Mutating a nanobody against a plant RING-type E3 ubiquitin transferase

The target was a RING-type E3 ubiquitin transferase from Mesangiospermae, possibly a single domain of it: MVHRQAERDYIALMQEGKDLVIYALINHTAVRKLLKKYDKVCFNQGQAFRLQAQNLQIEILQSPWLRELMALHINLRETKIKLETEGPASLDGFSLTFDDNDKPSLSYELFDSLKLDTDLTCPICLDTVFDPVSLTCGHILCYMCACSAASVTIIDGLKAAEHNKRCPLCRKAGVYEGAVHLEELNNLLSRSCPEYWEQRLQSERVERVRQAKEHWELQCRAFLGV

The starting nanobody, numbered sequentially rather than by an antibody scheme, was: EVQLLESGGGLVQPGGSLRLSCAASGFTIGFAYMSWVRQAPGKGPEWVSGIRGATGKTYYADSVKGRFTISRDNSKNTLYLQMNSLRAEDTAVYYCARGFGGDGDPGFFYRGQGTLVTVSS

Predicted starting complex, target first:
């Protein structure tokens, strides 16, 4: 009984989150279309509003909640758990795809004209993101690659990142401390790329040991005053 | 702090060979895309070769394919470029680079000071 109720509550919350994100995207698109019509009537005032609306669309599309929702729906579909309600944006619209070069992306197509597409290639290693995190600017990196870009160890983690460290793609500063782990996306990718996942996991274990040893040695030197 | 130090450049006759080295510190090269980029006098930068982090897949520009080999030694945190059958047009400053540029630019986002390779004819 407790497991069934907790599962229903979780699924209901995820469906509400999906509906809110899709509703915001639809309304954002409608506002942009209205601003285009406004420009035809009101000279050049609509250009500033269209730039502002475009920035809001980028923020929605780069939301870690949207990416986790998409991954969760795919994960539920693969485990054959069905949601009780189906809205206008069906669960079948979310997909993980690989291009001709085995580059992964997470995509959703709305109304044949609006496509949400998230590149799942890490800009640091150029491999499929492993243990993915979303920086506060919305760009996705491997956790270990994010630590490297922020000049912190895995032991100290991204919360220790200095505010002047920049995203490798958009150059926005201060994006690492507030980064969010994408656990559902991680689960999805681990099942979709099992050979790569095993290879990468082994390599990361070796590096974690190396960094832990170096971290401990530095702590000993600081304690002894050398 | 991230540092990349290239070495191994010099003067070589056409048909000769050189091996460039890039000692990295401040990060682990085995998890980063690493590349060699060269810049000939009066020209813009040219991507030469790259190696992916976890998978270790290698890539080459058509101009060097079959003559150059990129490799790395993760235990020494060092990237290499073995250059064989050198030609006069290979004369350039060679840079070691980490990562790939943003905005779809084929550049690099961090590089060293470079090492000069001169192929005299």
């Amino acid at each position: 009984m407790v497991h069934r109720q907790a599962e229903r509550d979780y699924i209901a919350l995820m469906q509400e989150g999906k509906d809110l994100v899709i509703y915001a995207l639809i309304n954002h698109t409608a506002v942009r279309k209205l601003l285009k019509k406004y420009d035809k009537v009101c000279f050049n005032q609509g250009q500033a509003f269209r730039l502002q609306a475009q920035n809001l669309q980028i923020e929605i599309l780069q939301s870690p909640w949207l990416r986790e929702l998409m991954a969760l729906h795919i994960n539920l579909r693969e485990t054959k758990i069905k949601l009780e309600t189906e809205g206008p944006a069906s669960l079948d619209g979310f997909s993980l795809t690989f291009d001709d070069n085995d580059k992964p992306s997470l995509s959703y197509e709305l109304f044949d004209s609006l496509k949400l597409d998230t590149d799942l290639t890490c800009p640091i290693c150029l491999d499929t993101v492993f243990d993915p995190v979303s920086l506060t600017c919305g760009h996705i990196l491997c956790y270990m690659c994010a630590c490297s870009a922020a000049s912190v160890t895995i032991i100290d983690g991204l919360k220790a990142a200095e505010h002047n460290k920049r995203c490798p793609l958009c150059r926005k500063a201060g994006v690492y401390e507030g980064a969010v782990h994408l656990e559902e996306l991680n689960n999805l990718l681990s099942r979709s790329c099992p050979e790569y996942w095993e290879q990468r996991l082994q390599s990361e274990r070796v590096e974690r040991v190396r960094q832990a040893k170096e971290h401990w040695e530095l702590q000993c030197r600081a304690f002894l005053g050398v | 702090e991230v540092q990349l130090l290239e070495s191994g450049g010099g003067l070589v006759q056409p048909g000769g060979s050189l091996r460039l080295s890039c000692a990295a510190s401040g990060f682990t090269i085995g998890f980063a895309y690493m590349s060699w980029v060269r810049q000939a006098p009066g020209k813009g930068p040219e991507w030469v070769s790259g190696i992916r982090g976890a998978t270790g897949k290698t890539y080459y520009a058509d101009s060097v394919k079959g003559r150059f080999t990129i490799s790395r030694d993760n235990s020494k945190n060092t990237l290499y470029l073995q250059m064989n059958s050198l030609r006069a047009e290979d004369t350039a400053v060679y840079y070691c680079a980490r990562g790939f540029g943003g905005d779809g630019d084929p550049g690099f986002f961090y590089r060293g000071q470079g090492t000069l390779v001169t192929v005299s004819s």

Every structure and every effect on binding described here came from computation, not from an experiment.

With A54F+G107E, predicted binding to the target rose. In the binder's CDR2 loop, Ala54 had rested against the target's Arg200 and made backbone hydrogen bonds to Asp127 and Gln199. Phe54 gave up the Gln199 bond but reached Ser203 as well as Arg200, suggesting that this helix had room for a broad ring. Position 107, in CDR3, made no lasting contact before or after. Binder Lys57 gained a salt bridge to target Asp102, while Thr28 and Phe31 in CDR1 lost some of their hold on the helix. Neither mutation could be credited alone, and both entered the baseline, the best design so far.

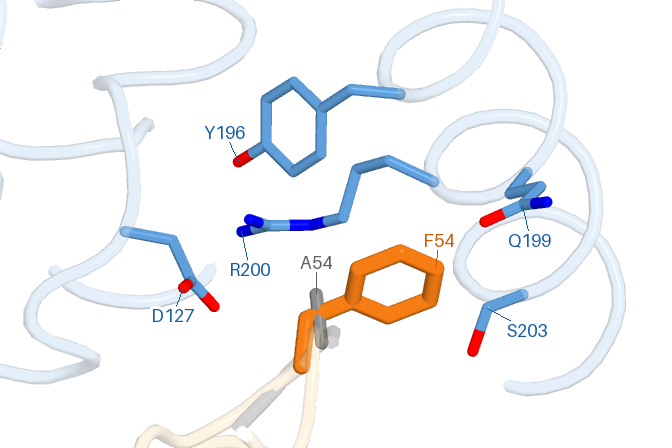
A54F near target Asp127, Gln199, Arg200 and Ser203, with the old side chain in gray, the new one in orange and target residues in blue. These views use one predicted model apiece and draw its polar contacts as dashes; a bond that most other predictions lack is treated as absent in the text.

The next variant, R52W, was predicted to be a far looser binder than the baseline. Arg52 in CDR2 had hydrogen-bonded to the backbone of target Asn101 and Leu126 while lying against Leu126 and Asp127. With tryptophan there, the binder could not be placed reliably. A rigid indole probably could not replace arginine's reach and multiple hydrogen-bond donors. Arg52 stayed.

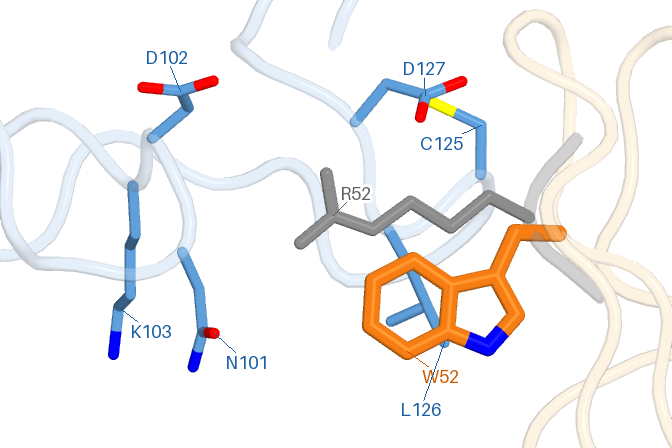
R52W beside target Asn101, Lys103, Leu126 and Asp127.

Applied to the baseline, G53I disfavored binding in the model. Gly53 in CDR2 had formed a backbone-to-backbone hydrogen bond with target Cys125, whereas Ile53 found no stable contact. Its binder neighbors Phe54 and Thr55 also lost their backbone bonds to target Asp127, and extra packing by CDR1 did not compensate. The bulky, branched side chain likely kept the two backbones apart, and the mutation was dropped.

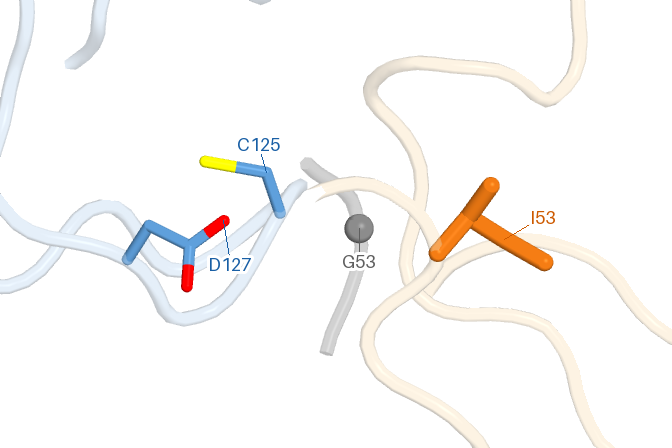
G53I next to target Cys125 and Asp127.

The binder carrying Y59D outperformed the baseline in predicted binding. Tyr59 in CDR2 had only grazed target Asn101, and Asp59 made no persistent contact, so the contacts did not explain the gain. Y59D joined the baseline.

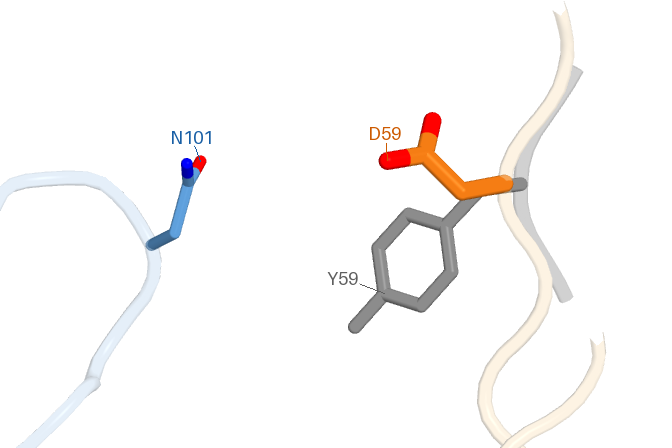
Y59D with target Asn101.

For T28I+G53A+F100M, the prediction was a tighter binder than the baseline. Ala53 kept the backbone bond to target Cys125, packed against that residue and added a backbone bond to Asp127. A methyl group apparently fitted where isoleucine had not. In CDR1, Ile28 gave up threonine's hydrogen bond to target Glu207 and only brushed Glu207 and Arg210. In CDR3, Met100 lightly touched target Leu126, whereas Phe100 had leaned on Pro168.

Elsewhere, binder Phe109 took up the contact with Pro168, and binder Phe54 reached target Met144 and regained the backbone bond to Gln199. Ala53 offered the clearest structural rationale, but its contribution was not isolated. All three mutations were carried forward.

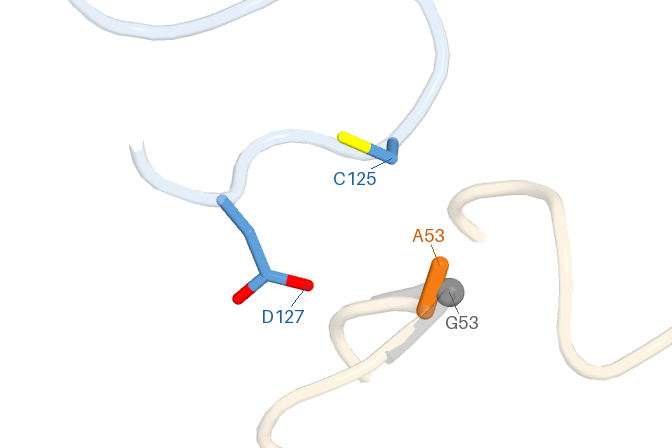
G53A beside target Cys125 and Asp127.

The thing to know about D105N is that it weakened the predicted interaction. Asp105 in CDR3 had both packed against target Pro168 and shared a backbone hydrogen bond with it, and Asn105 kept only the packing. The side chains are nearly the same size, so the negative charge may have mattered, either for the loop's shape or for attraction to the target's nearby Arg166 and Arg171. The baseline kept Asp105.

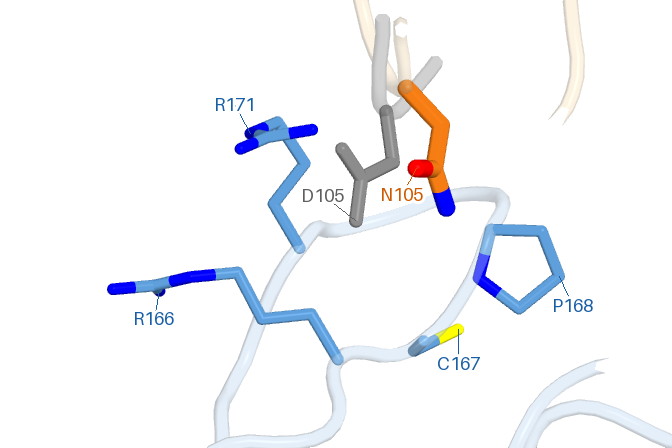
D105N among target Arg166, Cys167, Pro168 and Arg171.

Given T55S+G102E, computed binding dropped. Ser55 in CDR2 preserved threonine's hydrogen bonds to target Asp127 but, lacking the methyl group, no longer packed against Asp127 and Tyr196. Position 102 in CDR3 had no stable contact in either form. Binder Tyr33 and Ala53 also lost backbone bonds to target Ile124 and Asp127, respectively, and binder Phe108 left target Ala149. The methyl may have helped seat the loops, although an effect of Glu102 could not be excluded. Neither mutation was kept.

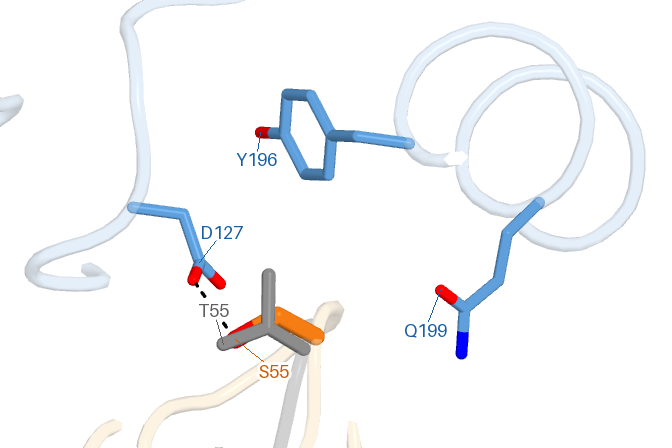
T55S near target Asp127, Tyr196 and Gln199.

T55S+F109Y was evaluated next, and the result was modelled as a much looser binder than the baseline. Ser55 again kept its hydrogen bonds and lost its packing, and the same backbone bonds from binder Tyr33 and Ala53 disappeared. In CDR3, Tyr109 lost the contact that Phe109 had made with target Pro168. The repeated losses pointed toward T55S, and the more polar ring at 109 may have added to the cost, but neither was tested alone. The baseline was unchanged.

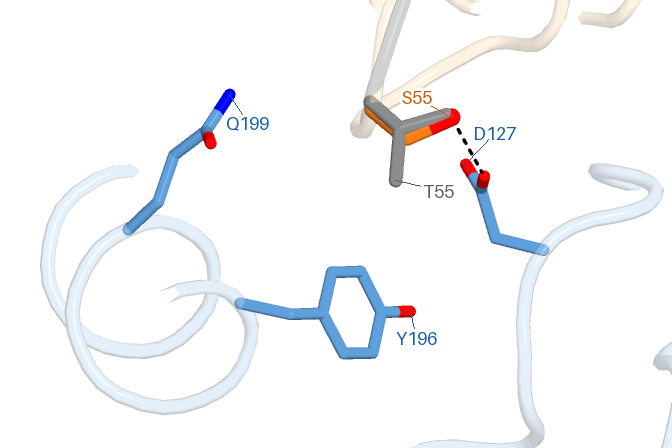
T55S in this variant, with target Asp127, Tyr196 and Gln199.

Introduced into the baseline, F54A+M100F+G104F strongly disfavored predicted binding. No trustworthy arrangement of the complex emerged, leaving only the old contacts as clues. Binder Phe54 had covered target Cys125, Met144, Arg200 and Ser203, a surface that alanine could hardly span. In CDR3, Met100 had skimmed target Leu126, and Gly104 had made a backbone bond to Arg171. Losing the ring at 54 was a plausible cost, but Ala54 and Phe100 had both been accommodated in the starting design, so the combination may have been the trouble. All three were discarded.

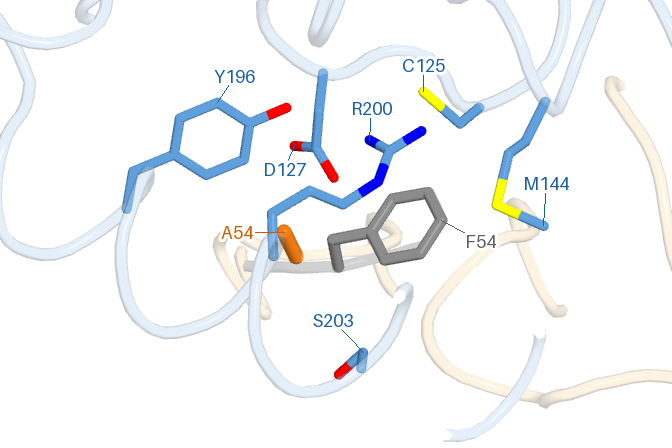
F54A facing target Cys125, Met144, Arg200 and Ser203.

The variant carrying F31M+Y33W fell far short of the baseline in predicted binding. In CDR1, Phe31 had rested on target Met144 and Glu207, while Tyr33 had lain against Cys125 and Leu126 and bonded to the backbone of Ile124. The variant had no dependable binding position. Flexible methionine may have been a poor substitute for a flat ring, or tryptophan too large for the tyrosine's site. Both original residues stayed.

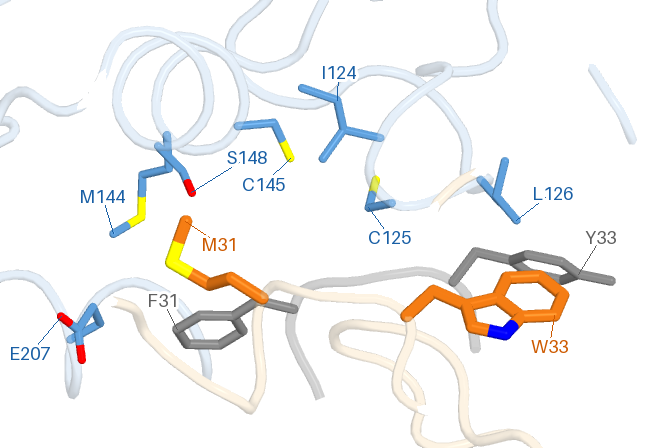
F31M+Y33W with target Ile124, Cys125, Leu126, Met144 and Glu207.

For R52F+T55F, the computed verdict was a far looser binder than the baseline. Binder Arg52 had bonded to the backbone of target Asn101 and packed against Leu126, despite sitting near the like-charged Lys103. Binder Thr55 had engaged target Asp127 and Tyr196. The new complex was too uncertain to interpret, but phenylalanine side chains cannot supply those hydrogen bonds, and this patch probably needed polar partners. The pair was set aside.

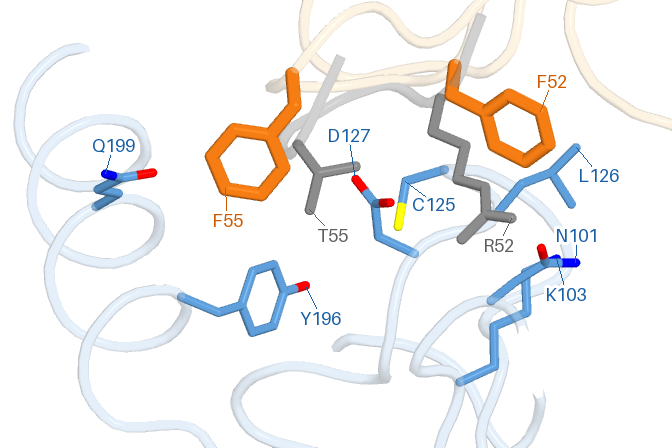
R52F+T55F near target Asn101, Lys103, Leu126, Asp127 and Tyr196.

What I29F+A32Y did was strengthen the predicted interaction. In CDR1, Ala32 had scarcely reached target Ile124 and Cys125. Tyr32 packed against Ile124 and hydrogen-bonded to Ser148, a site that seemed suited to a hydrophobic ring with a polar tip. Position 29 made no sustained contact with either side chain, though an indirect contribution remained possible. Binder Arg52, Asp105 and Phe108 gained packing against target Asp127, Arg171 and Arg166, respectively, while Arg52 lost its bond to Asn101 and Phe54 its contact with Met144. Both mutations entered the baseline.

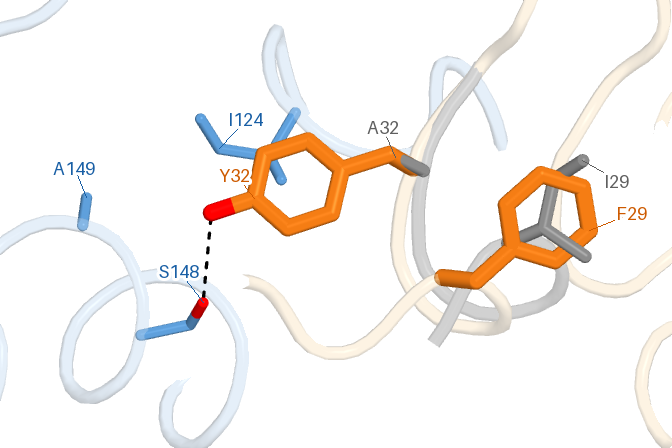
I29F+A32Y with target Ile124, Ser148 and Ala149.

With G104Y+F108L, predicted binding stayed about level. In CDR3, Gly104 had just brushed target Arg171, and Tyr104 settled against Leu169. Leu108 kept target Pro168 but lost the contacts that the larger Phe108 had made with Ala149 and Arg166. Binder Met100 also packed more fully against target Leu126. Gains and losses may have cancelled, and the baseline was retained.

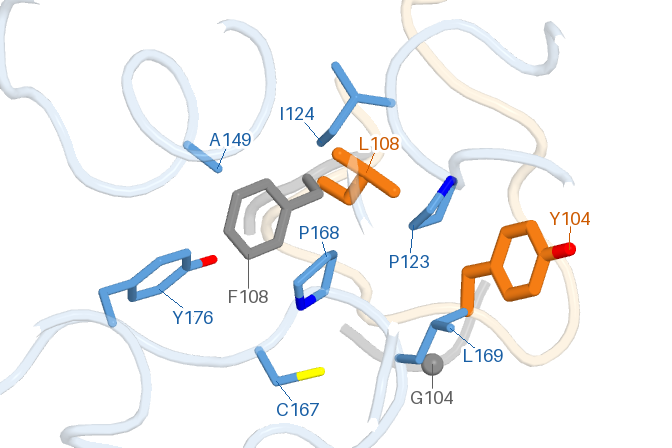
G104Y+F108L among target Ala149, Pro168, Leu169 and Tyr176.

M100V+G104F gave a binder expected to be about as tight as the baseline. Val100 packed against target Leu126, which methionine had only grazed, while Phe104 lost glycine's light touch on Arg171 and found no regular partner. Phenylalanine was evidently tolerable at 104 here, making it less likely to be the sole cause of the large loss with F54A+M100F+G104F. Neither mutation was adopted.

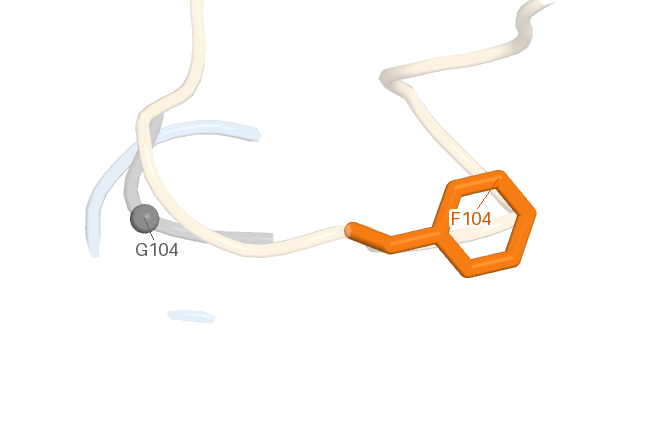
G104F, with the old binder laid onto the new pose and no target residue close enough to draw.

The best design overall carried T28I+I29F+A32Y+G53A+A54F+Y59D+F100M+G107E. It was predicted to bind far better than the starting nanobody, with a confidently modelled interface. Its sequence was: EVQLLESGGGLVQPGGSLRLSCAASGFIFGFYYMSWVRQAPGKGPEWVSGIRAFTGKTDYADSVKGRFTISRDNSKNTLYLQMNSLRAEDTAVYYCARGMGGDGDPEFFYRGQGTLVTVSS

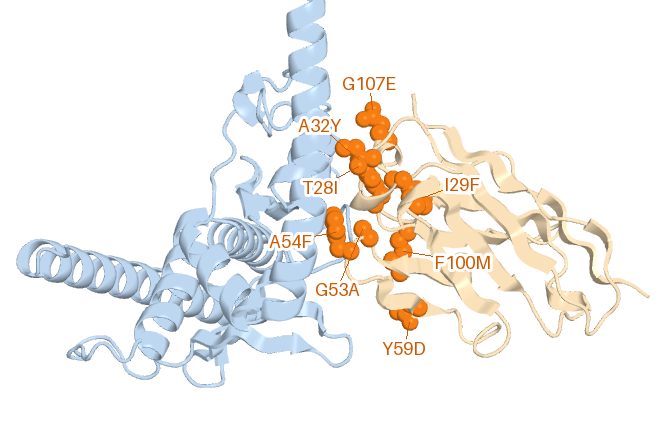
The whole final complex, with the target in pale blue, the binder in pale orange and side chains that differ from the start as orange spheres.

Taken together, the predictions favored a binder whose backbone lay close to the target loop from Ile124 to Asp127, hydrogen-bonded through binder positions 33, 53, 54 and 55. In CDR2, that meant a long polar arginine at 52, a small residue such as alanine at 53, phenylalanine at 54 reaching the helix at target Arg200 and Ser203, and threonine at 55 offering both a hydroxyl and a methyl. In CDR1, they favored aromatic rings: Phe31 against target Met144 and Glu207, Tyr32 between Ile124 and Ser148, and Tyr33 over Cys125 and Leu126. In CDR3, the acidic Asp105 and hydrophobic Phe108 met the target patch around Arg166, Pro168 and Arg171, while positions 100 and 104 allowed some variety. Aspartate was preferred to tyrosine at 59 for no visible reason.

The predictions argued against aromatic residues at 52, branched bulk at 53 and removing the charge at 105. Less directly, because the mutations came in groups, they also discouraged replacing Thr55, shrinking Phe54 or exchanging the Phe31 and Tyr33 pair. Larger side chains appeared to help where they reached more of the target while leaving the backbone hydrogen bonds to its loop largely intact.